Scientist: The surface this antibody Fv covers is mostly helical, with hydrophobic side chains lying among charged ones. The target is a ribbon-helix-helix domain-containing protein from Rhodospirillales.

Target sequence: MRLTGKNGLVLKNVTVLGRRTSLRLEPMMWRGLNEICEREGLALNEVCNLVEGRRVQSSLTAAIRVFTLSYFRTAAQEKRGWKPIPASQYPTISKNK

Starting antibody: VH: EVQLVQSGAEVKKPGASVKVSCKASGYDDNNMPRHWVRQAPGQGLEWIGYIRPRNGSTTYRRKFQGRVTMTADTSTSTVYMELSSLRSEDTAVYYCARNKFLILLLHFLYWGQGTLVTVSS VL: DVQVTQSPSSLSASVGDRVTITCRSSQSSTELFGFPSLSWYLHKPGKAPQLLIYETSRRASGVPDRFSGSGSGTDFTLTISSLQPEDFATYYCQQSGIRLYTFGQGTKVEIK

Here is the predicted structure of the unmutated complex.
């Protein structure tokens, strides 16, 4: 386990539209973001550029979290027409083949 | 970079089937959806459906459900569209098309050169 | 299924004219980045369609800035600020969802 920041956040430096900055994200967010990079064939900086170029009112870090969630929600919908599970139901939905 | 090369023109009789191929070259895109779009003479563009070559999953526009079958050969980066029970209104130029990215951008950046399919008595 | 309707079906214009084409869909499209997945294509006879605009308002690489897109929800617009000789073509909007892609019926822009 690697501890690199306060509150369990992991810091990484990125270049966004030609400017160096840093992101502090949870380890699970980094895993999700890296998976997006792998699936789409993009480098981390390129994904950050896409998000930054579309950011309106939130911080870059917040925009990346929303983007990452939106990506995987979209991917899930493609595979099986995903619907939200009501809070009263906890059973795992059958996985797609 | 990515080029989509389609098979040649076909002439078919009503009731027959046609199978059009689309080979990708350059970057390996077996994970990217491959779409089919057609344009009949004097008509607009019509999306038919797509296949994900890596896992063979398909989605077809309802109008074509039951008449269209898409398959893939990932070893040659080639997908196929077969349209059965042909009618004269199926005469069209058939294009294959591809997204640039898997999910990020949902538009067709890469297009094949088109394949004319003529259905006539 | 989603229905996508363009207006007008055709128009005649002169070089230098401002041209506006509208696109209306029966359902909202996917908004991965908060912008609808609504694209515009140019199509000339004998050639494959060419992407002009994606994500409602973003120009594809190499597309001149006289082309612009706008809109939200179900109503969208392509504008050509000053029509050029190479712009006489048929234009299509396309609404994209993950599982369904729908073209409008097309708008033919002809020389007056």

Colleague: Every structure and binding effect here is inferred by computation, not measured. Numbering runs sequentially along each chain, without an antibody numbering scheme.

Scientist: Round one is heavy-chain R52D, in CDR-H2. The arginine rests against target E78 and forms a salt bridge with it. Is the edit harmful or helpful?

Colleague: Harmful, in the prediction. No reliable pose emerges, but an acid facing that glutamate probably turns attraction into repulsion. The start remains the working design.

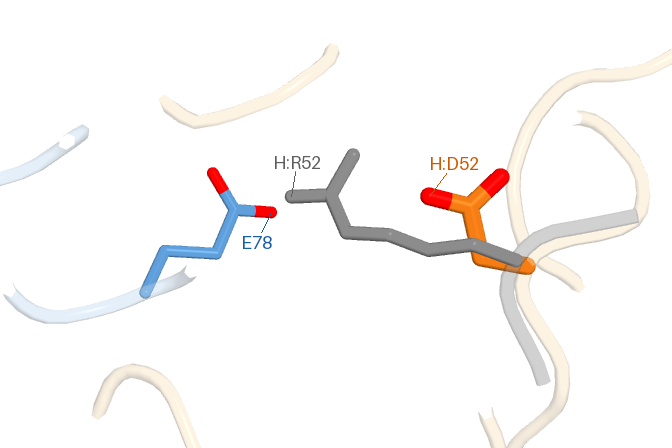
Heavy-chain R52D beside target E78, with the old side chain gray, the new one orange and the target blue. Each close-up shows one of several predicted models, with close polar atoms joined by dashes; the text goes by what most predictions agree on, which may be fewer bonds.

Scientist: Next, heavy-chain R52Y replaces the same arginine, and heavy-chain F101L changes a CDR-H3 ring lying against target L42. I claim this binds better. Agree?

Colleague: Disagree; it is predicted to bind far worse. Its placement is uncertain, and losing either the charge or the ring could be responsible.

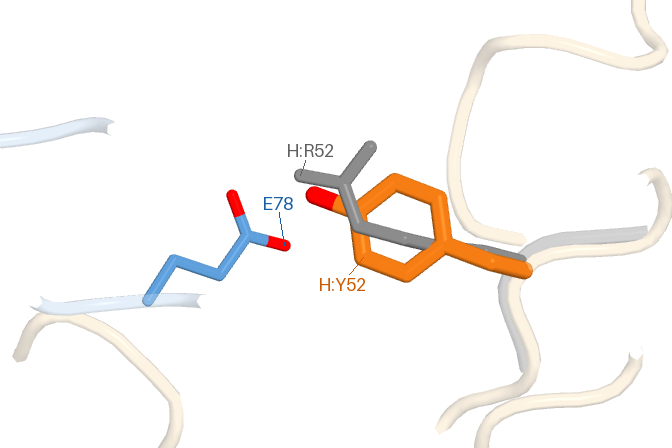
Heavy-chain R52Y near target E78, overlaid on the earlier pose.

Scientist: Light-chain L32, in CDR-L1, touches target S70. Say whether L32D raises binding.

Colleague: It doesn't; it lowers predicted binding. There is no dependable structure, though burying a carboxylate where leucine sat is plausibly costly.

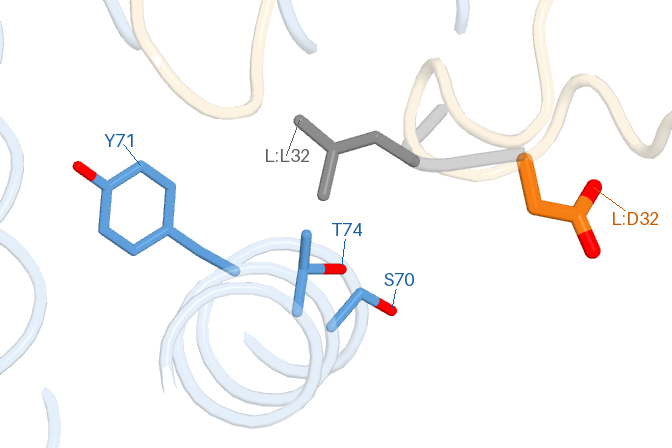
Light-chain L32D near target S70, Y71 and T74, overlaid on the earlier pose.

Scientist: Heavy-chain L105 grazes target R54, and light-chain F35 leans on it. True or false: heavy-chain L105V with light-chain F35H favors binding.

Colleague: False; the pair is expected to disfavor it. The pose is unresolved, so I can only suggest that smaller or more polar side chains cover that arginine less well.

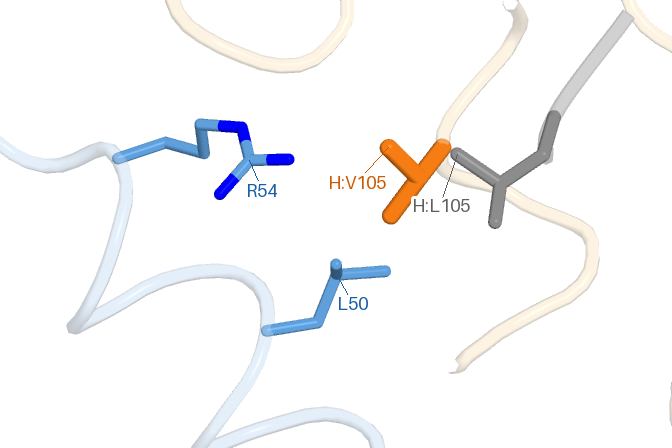
Heavy-chain L105V with target L50 and R54.

Scientist: The antibody's own heavy-chain R54, in CDR-H2, has no consistent target contact. Does R54D make the binder stickier?

Colleague: Yes, stickier as modelled, and this becomes the working design. The aspartate has no consistent partner either, so contacts don't explain the gain.

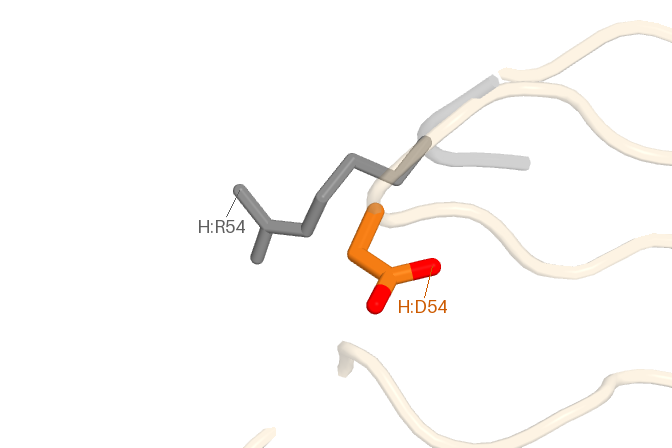
Heavy-chain R54D, with no target residue near enough to draw.

Scientist: Now light-chain F33L and R99Q. The phenylalanine nestles among target L50, V51, R54 and F67. The CDR-L3 arginine lies against target E78, hydrogen-bonding to its backbone, near target R80. Harmful or helpful?

Colleague: Computed to be harmful. The leucine only brushes target F67, and the glutamine bonds to the backbone of target Q77 instead. Reduced packing at either position may explain it.

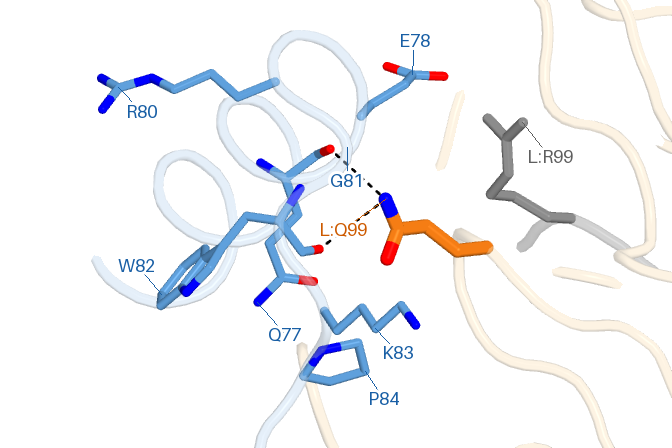
Light-chain R99Q with target Q77, E78, R80 and their neighbors.

Scientist: Heavy-chain L105F enlarges the CDR-H3 leucine that grazes target R54. My claim is that it beats the working design.

Colleague: I disagree; predicted binding is worse. The ring does settle against target L50 and R54, so the contacts leave the loss unexplained. More contact need not mean a better fit.

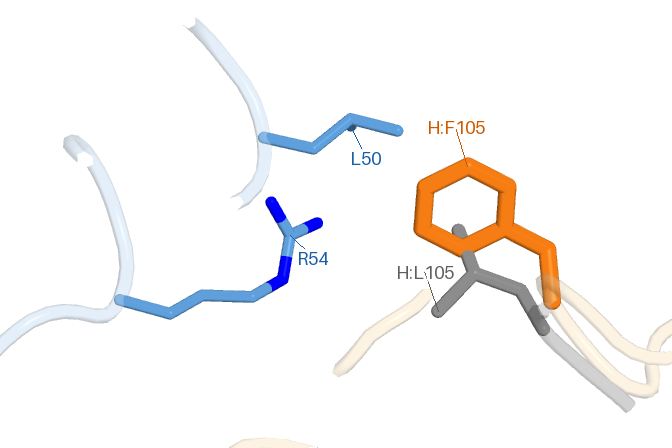
Heavy-chain L105F with target L50 and R54.

Scientist: Heavy-chain L102 touches target R39 and makes a backbone hydrogen bond to target E40. Light-chain L32 now meets target F67, S70 and Y71. Say whether heavy-chain L102R plus light-chain L32D raises binding.

Colleague: It doesn't; modelled binding falls. The arginine keeps only the backbone bond, and the aspartate just skims target T74. The pose shifts, and light-chain F33 loses target L50. This fits the earlier L32D result, though both edits may contribute.

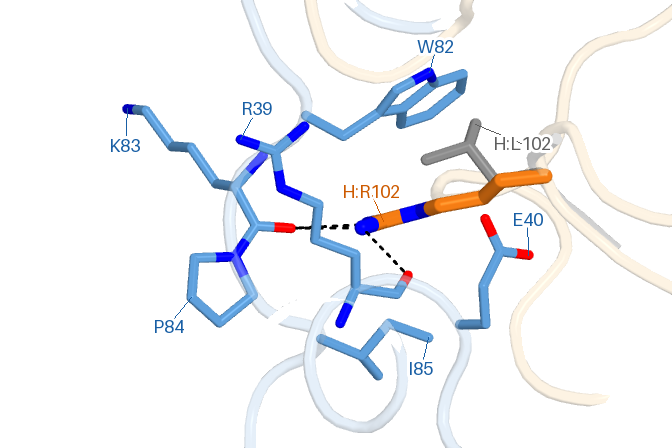
Heavy-chain L102R near target R39, E40 and W82, with the old binder overlaid on the new pose.

Scientist: Light-chain L32D replaces that leucine again, alongside heavy-chain H107P, at a position without steady target contact. True or false: this favors binding.

Colleague: False; it is predicted to disfavor binding strongly, and no trustworthy pose results. Proline might distort CDR-H3, adding to the aspartate's cost.

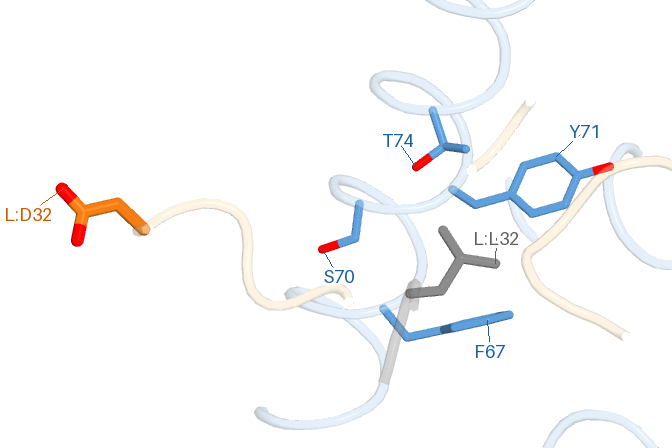
Light-chain L32D near target F67, S70, Y71 and T74, overlaid on the earlier pose.

Scientist: This round pairs heavy-chain L106R with light-chain F33W. The leucine has no regular partner, while the phenylalanine touches target L50, V51, R54 and F67. Stickier?

Colleague: Yes, stickier by prediction, and both edits join the working design. The arginine lightly touches target T74, and the tryptophan lies against target R54 and F67. A broad ring may suit those flat side chains, but neither edit is tested alone.

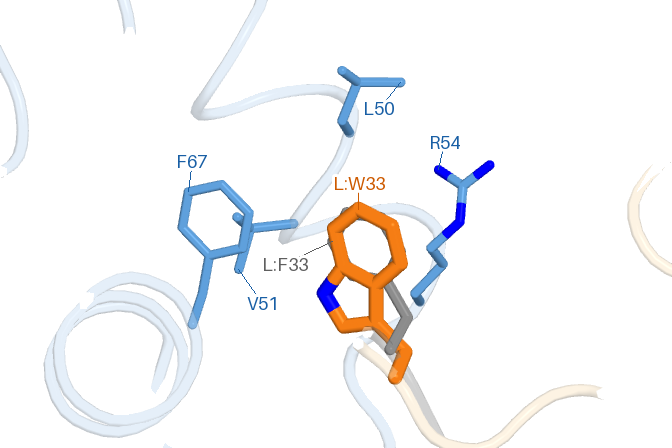
Light-chain F33W with target L50, V51, R54 and F67.

Scientist: Heavy-chain P33R, in CDR-H1, comes with heavy-chain N99R, in CDR-H3. Neither old residue steadily touches the target. Harmful or helpful?

Colleague: Very helpful, as computed, and both are carried forward. Each arginine forms a salt bridge with target E78, and heavy-chain R33 also packs against it and bonds to its backbone. Heavy-chain Y50 and R52 give up their bonds to that glutamate, while heavy-chain L102 gains contact with target R39 and light-chain R99 bonds to the backbone of target K79. Better charge pairing around the glutamate probably drives the gain.

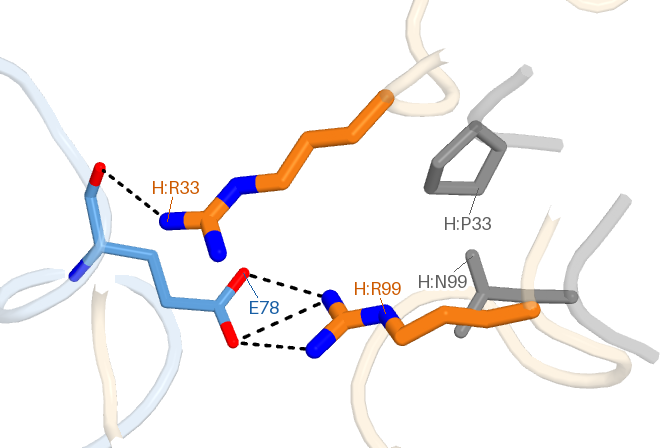
Heavy-chain P33R and N99R with target E78.

Scientist: Heavy-chain R99N reverts one of those bridging arginines, and light-chain I98R replaces an isoleucine resting on target Q77 and E78. Suppose I claim this binds better.

Colleague: I disagree; it is expected to bind far worse. The asparagine has no steady contact, and the new arginine scarcely reaches target Q77. Other contacts with target E78 and V51 also go. The missing bridge is a likely cause, but so is the lost isoleucine packing.

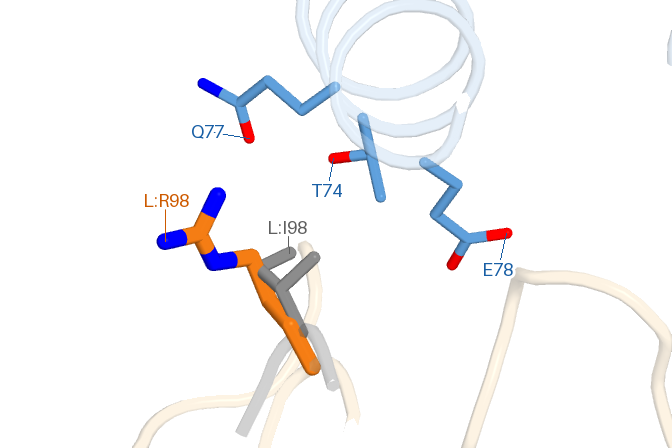
Light-chain I98R with target T74, Q77 and E78.

Scientist: Heavy-chain R33 holds target E78 by charge, packing and a bond to its backbone. Say whether R33Y raises binding.

Colleague: It doesn't; predicted binding drops sharply. Tyrosine still touches and hydrogen-bonds to the glutamate, which suggests the positive charge matters. Elsewhere, contacts with target R39 and V51 are lost, and heavy-chain R52 nears the like-charged target R39.

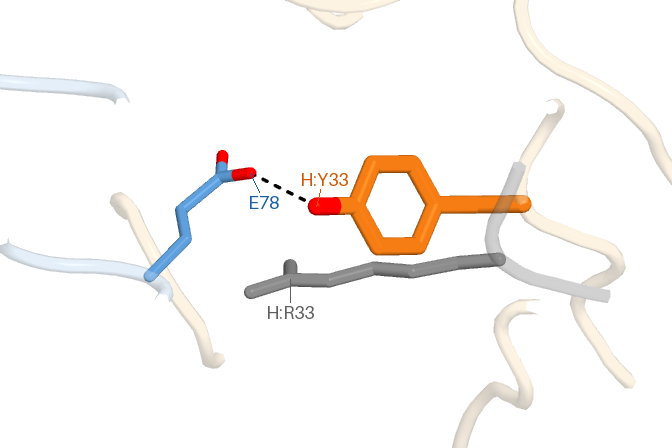
Heavy-chain R33Y with target E78.

Scientist: Light-chain R99 now hydrogen-bonds to the backbone of target Q77, E78 and K79. True or false: light-chain R99G favors binding.

Colleague: False; the prediction disfavors it. Glycine makes no lasting contact, and heavy-chain R33 stops packing against target E78. Arginine's long reach and hydrogen-bond donors probably suit the exposed carbonyls at this helix end.

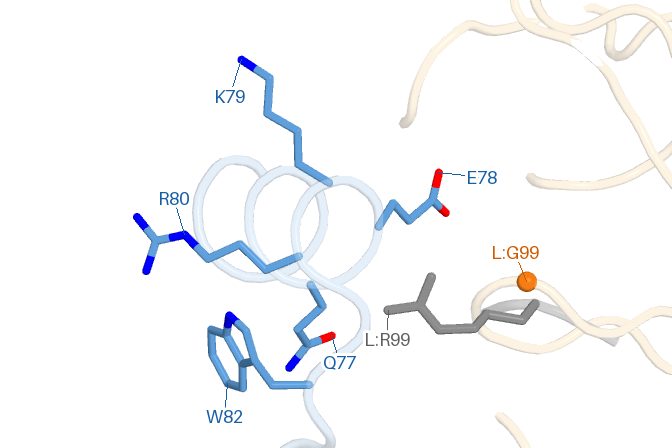
Light-chain R99G with target Q77, E78, K79, R80 and W82.

Scientist: Heavy-chain L104 sits against target E40, F67 and Y71. Light-chain R58, in CDR-L2, bonds to the backbone of target G53 and lies against target R54 despite their like charges. Do heavy-chain L104T and light-chain R58E make it stickier?

Colleague: No, much less sticky as modelled. Threonine keeps those neighbors and adds hydrogen bonds to target E40, but the new glutamate finds no stable partner. Light-chain L32 and heavy-chain R33 also lose packing. The added bonds apparently cannot repay these losses.

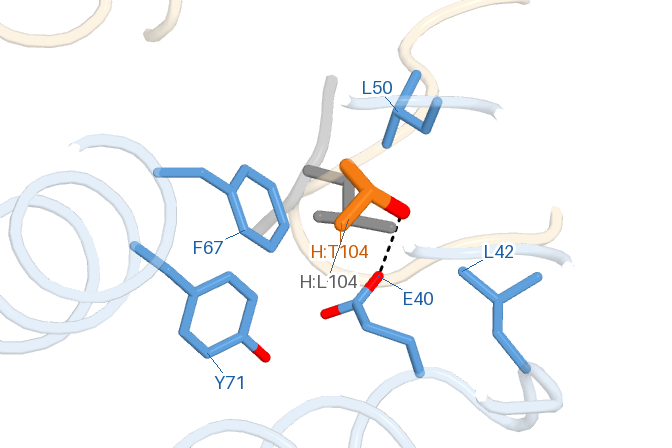
Heavy-chain L104T with target E40, L42, L50, F67 and Y71.

Scientist: The same leucine and arginine, with the same contacts, now undergo heavy-chain L104H and light-chain R58K. Harmful or helpful?

Colleague: Predicted to be very harmful. The antibody sits differently, with histidine just brushing target R54 and lysine lacking steady contact. Histidine may be too polar here, or lysine may miss arginine's bonding geometry.

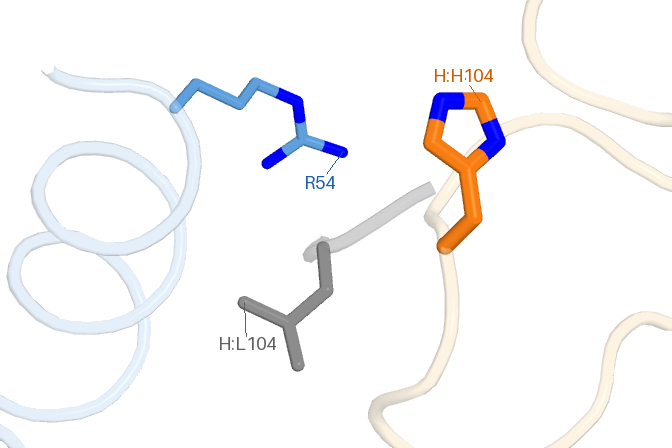
Heavy-chain L104H near target R54, with the old binder overlaid on the new pose.

Scientist: Heavy-chain F101D replaces the ring against target L42. Agree or disagree that it binds better?

Colleague: Disagree; computed binding is far worse, with no convincing pose. A charged group is probably a poor substitute for a large ring beside that leucine.

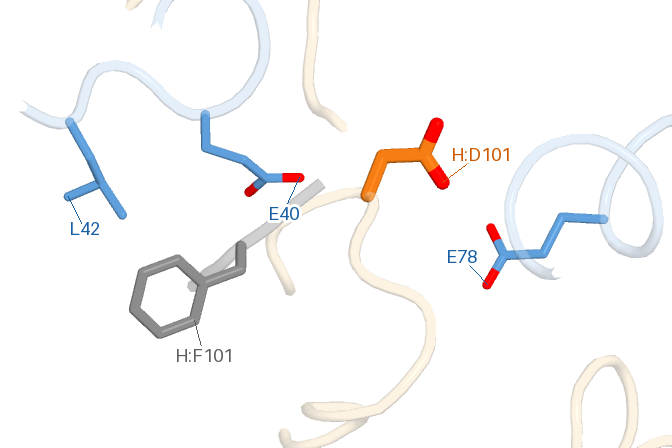
Heavy-chain F101D near target E40, L42 and E78, overlaid on the earlier pose.

Scientist: Heavy-chain F101G removes that ring, while light-chain R99Q replaces the arginine bonded to the target's helix end. Say whether they raise binding.

Colleague: They don't; they greatly lower predicted binding. Glycine hardly touches target E40, and glutamine has no steady contact. The pose shifts, gaining contacts with target E40 and S70 but losing some with target R39, F67 and E78. Both old side chains plausibly help position the antibody.

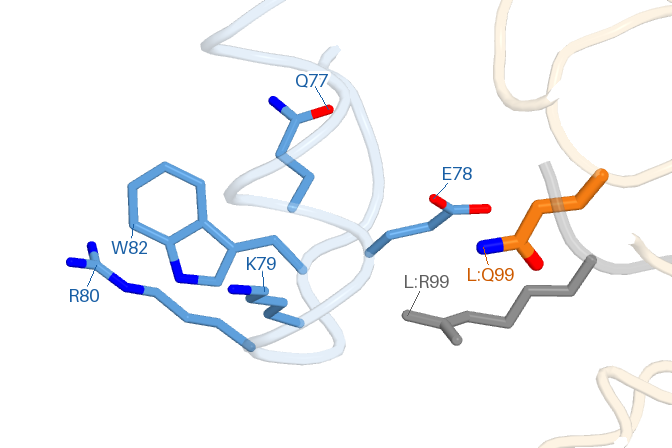
Light-chain R99Q with target Q77, E78, K79, R80 and W82.

Scientist: Which design comes out best overall?

Colleague: The one carrying heavy-chain P33R, R54D, N99R and L106R with light-chain F33W. It is predicted to bind far better than the start, and its interface is modelled with confidence.

Final antibody: VH: EVQLVQSGAEVKKPGASVKVSCKASGYDDNNMRRHWVRQAPGQGLEWIGYIRPDNGSTTYRRKFQGRVTMTADTSTSTVYMELSSLRSEDTAVYYCARRKFLILLRHFLYWGQGTLVTVSS VL: DVQVTQSPSSLSASVGDRVTITCRSSQSSTELWGFPSLSWYLHKPGKAPQLLIYETSRRASGVPDRFSGSGSGTDFTLTISSLQPEDFATYYCQQSGIRLYTFGQGTKVEIK

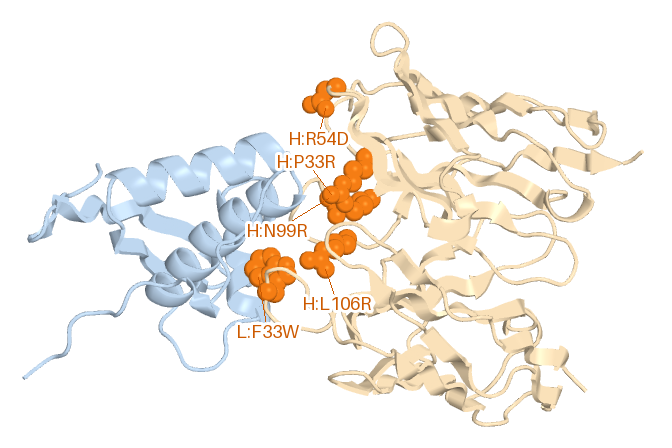
The whole final complex, with the target pale blue, the binder pale orange and side chains that differ from the start as orange spheres.

Scientist: So what does this target want from a binder?

Colleague: The predictions favor arginines around target E78: heavy-chain R33 and R99 for salt bridges, and light-chain R99 for the nearby backbone, with light-chain I98 packed alongside.

They also favor hydrophobic cover. Heavy-chain F101 puts a ring on target L42, and heavy-chain I103 and L104 together cover target F67, Y71, T74 and A75, while heavy-chain L102 and I103 make backbone hydrogen bonds to target E40. Light-chain L32 and an aromatic residue at light-chain position 33 extend that cover toward target L50 and V51. Target R54 is met by the ring of light-chain F35, a salt bridge from light-chain E55 and packing from light-chain R58.

The predictions argue against aspartate at light-chain 32 or heavy-chain 52 and 101, against phenylalanine at heavy-chain 105, and against removing the arginines around target E78. Changing heavy-chain L104 and light-chain R58 together also fares badly, so keep both, even where a new hydrogen bond or an opposite charge looks tempting.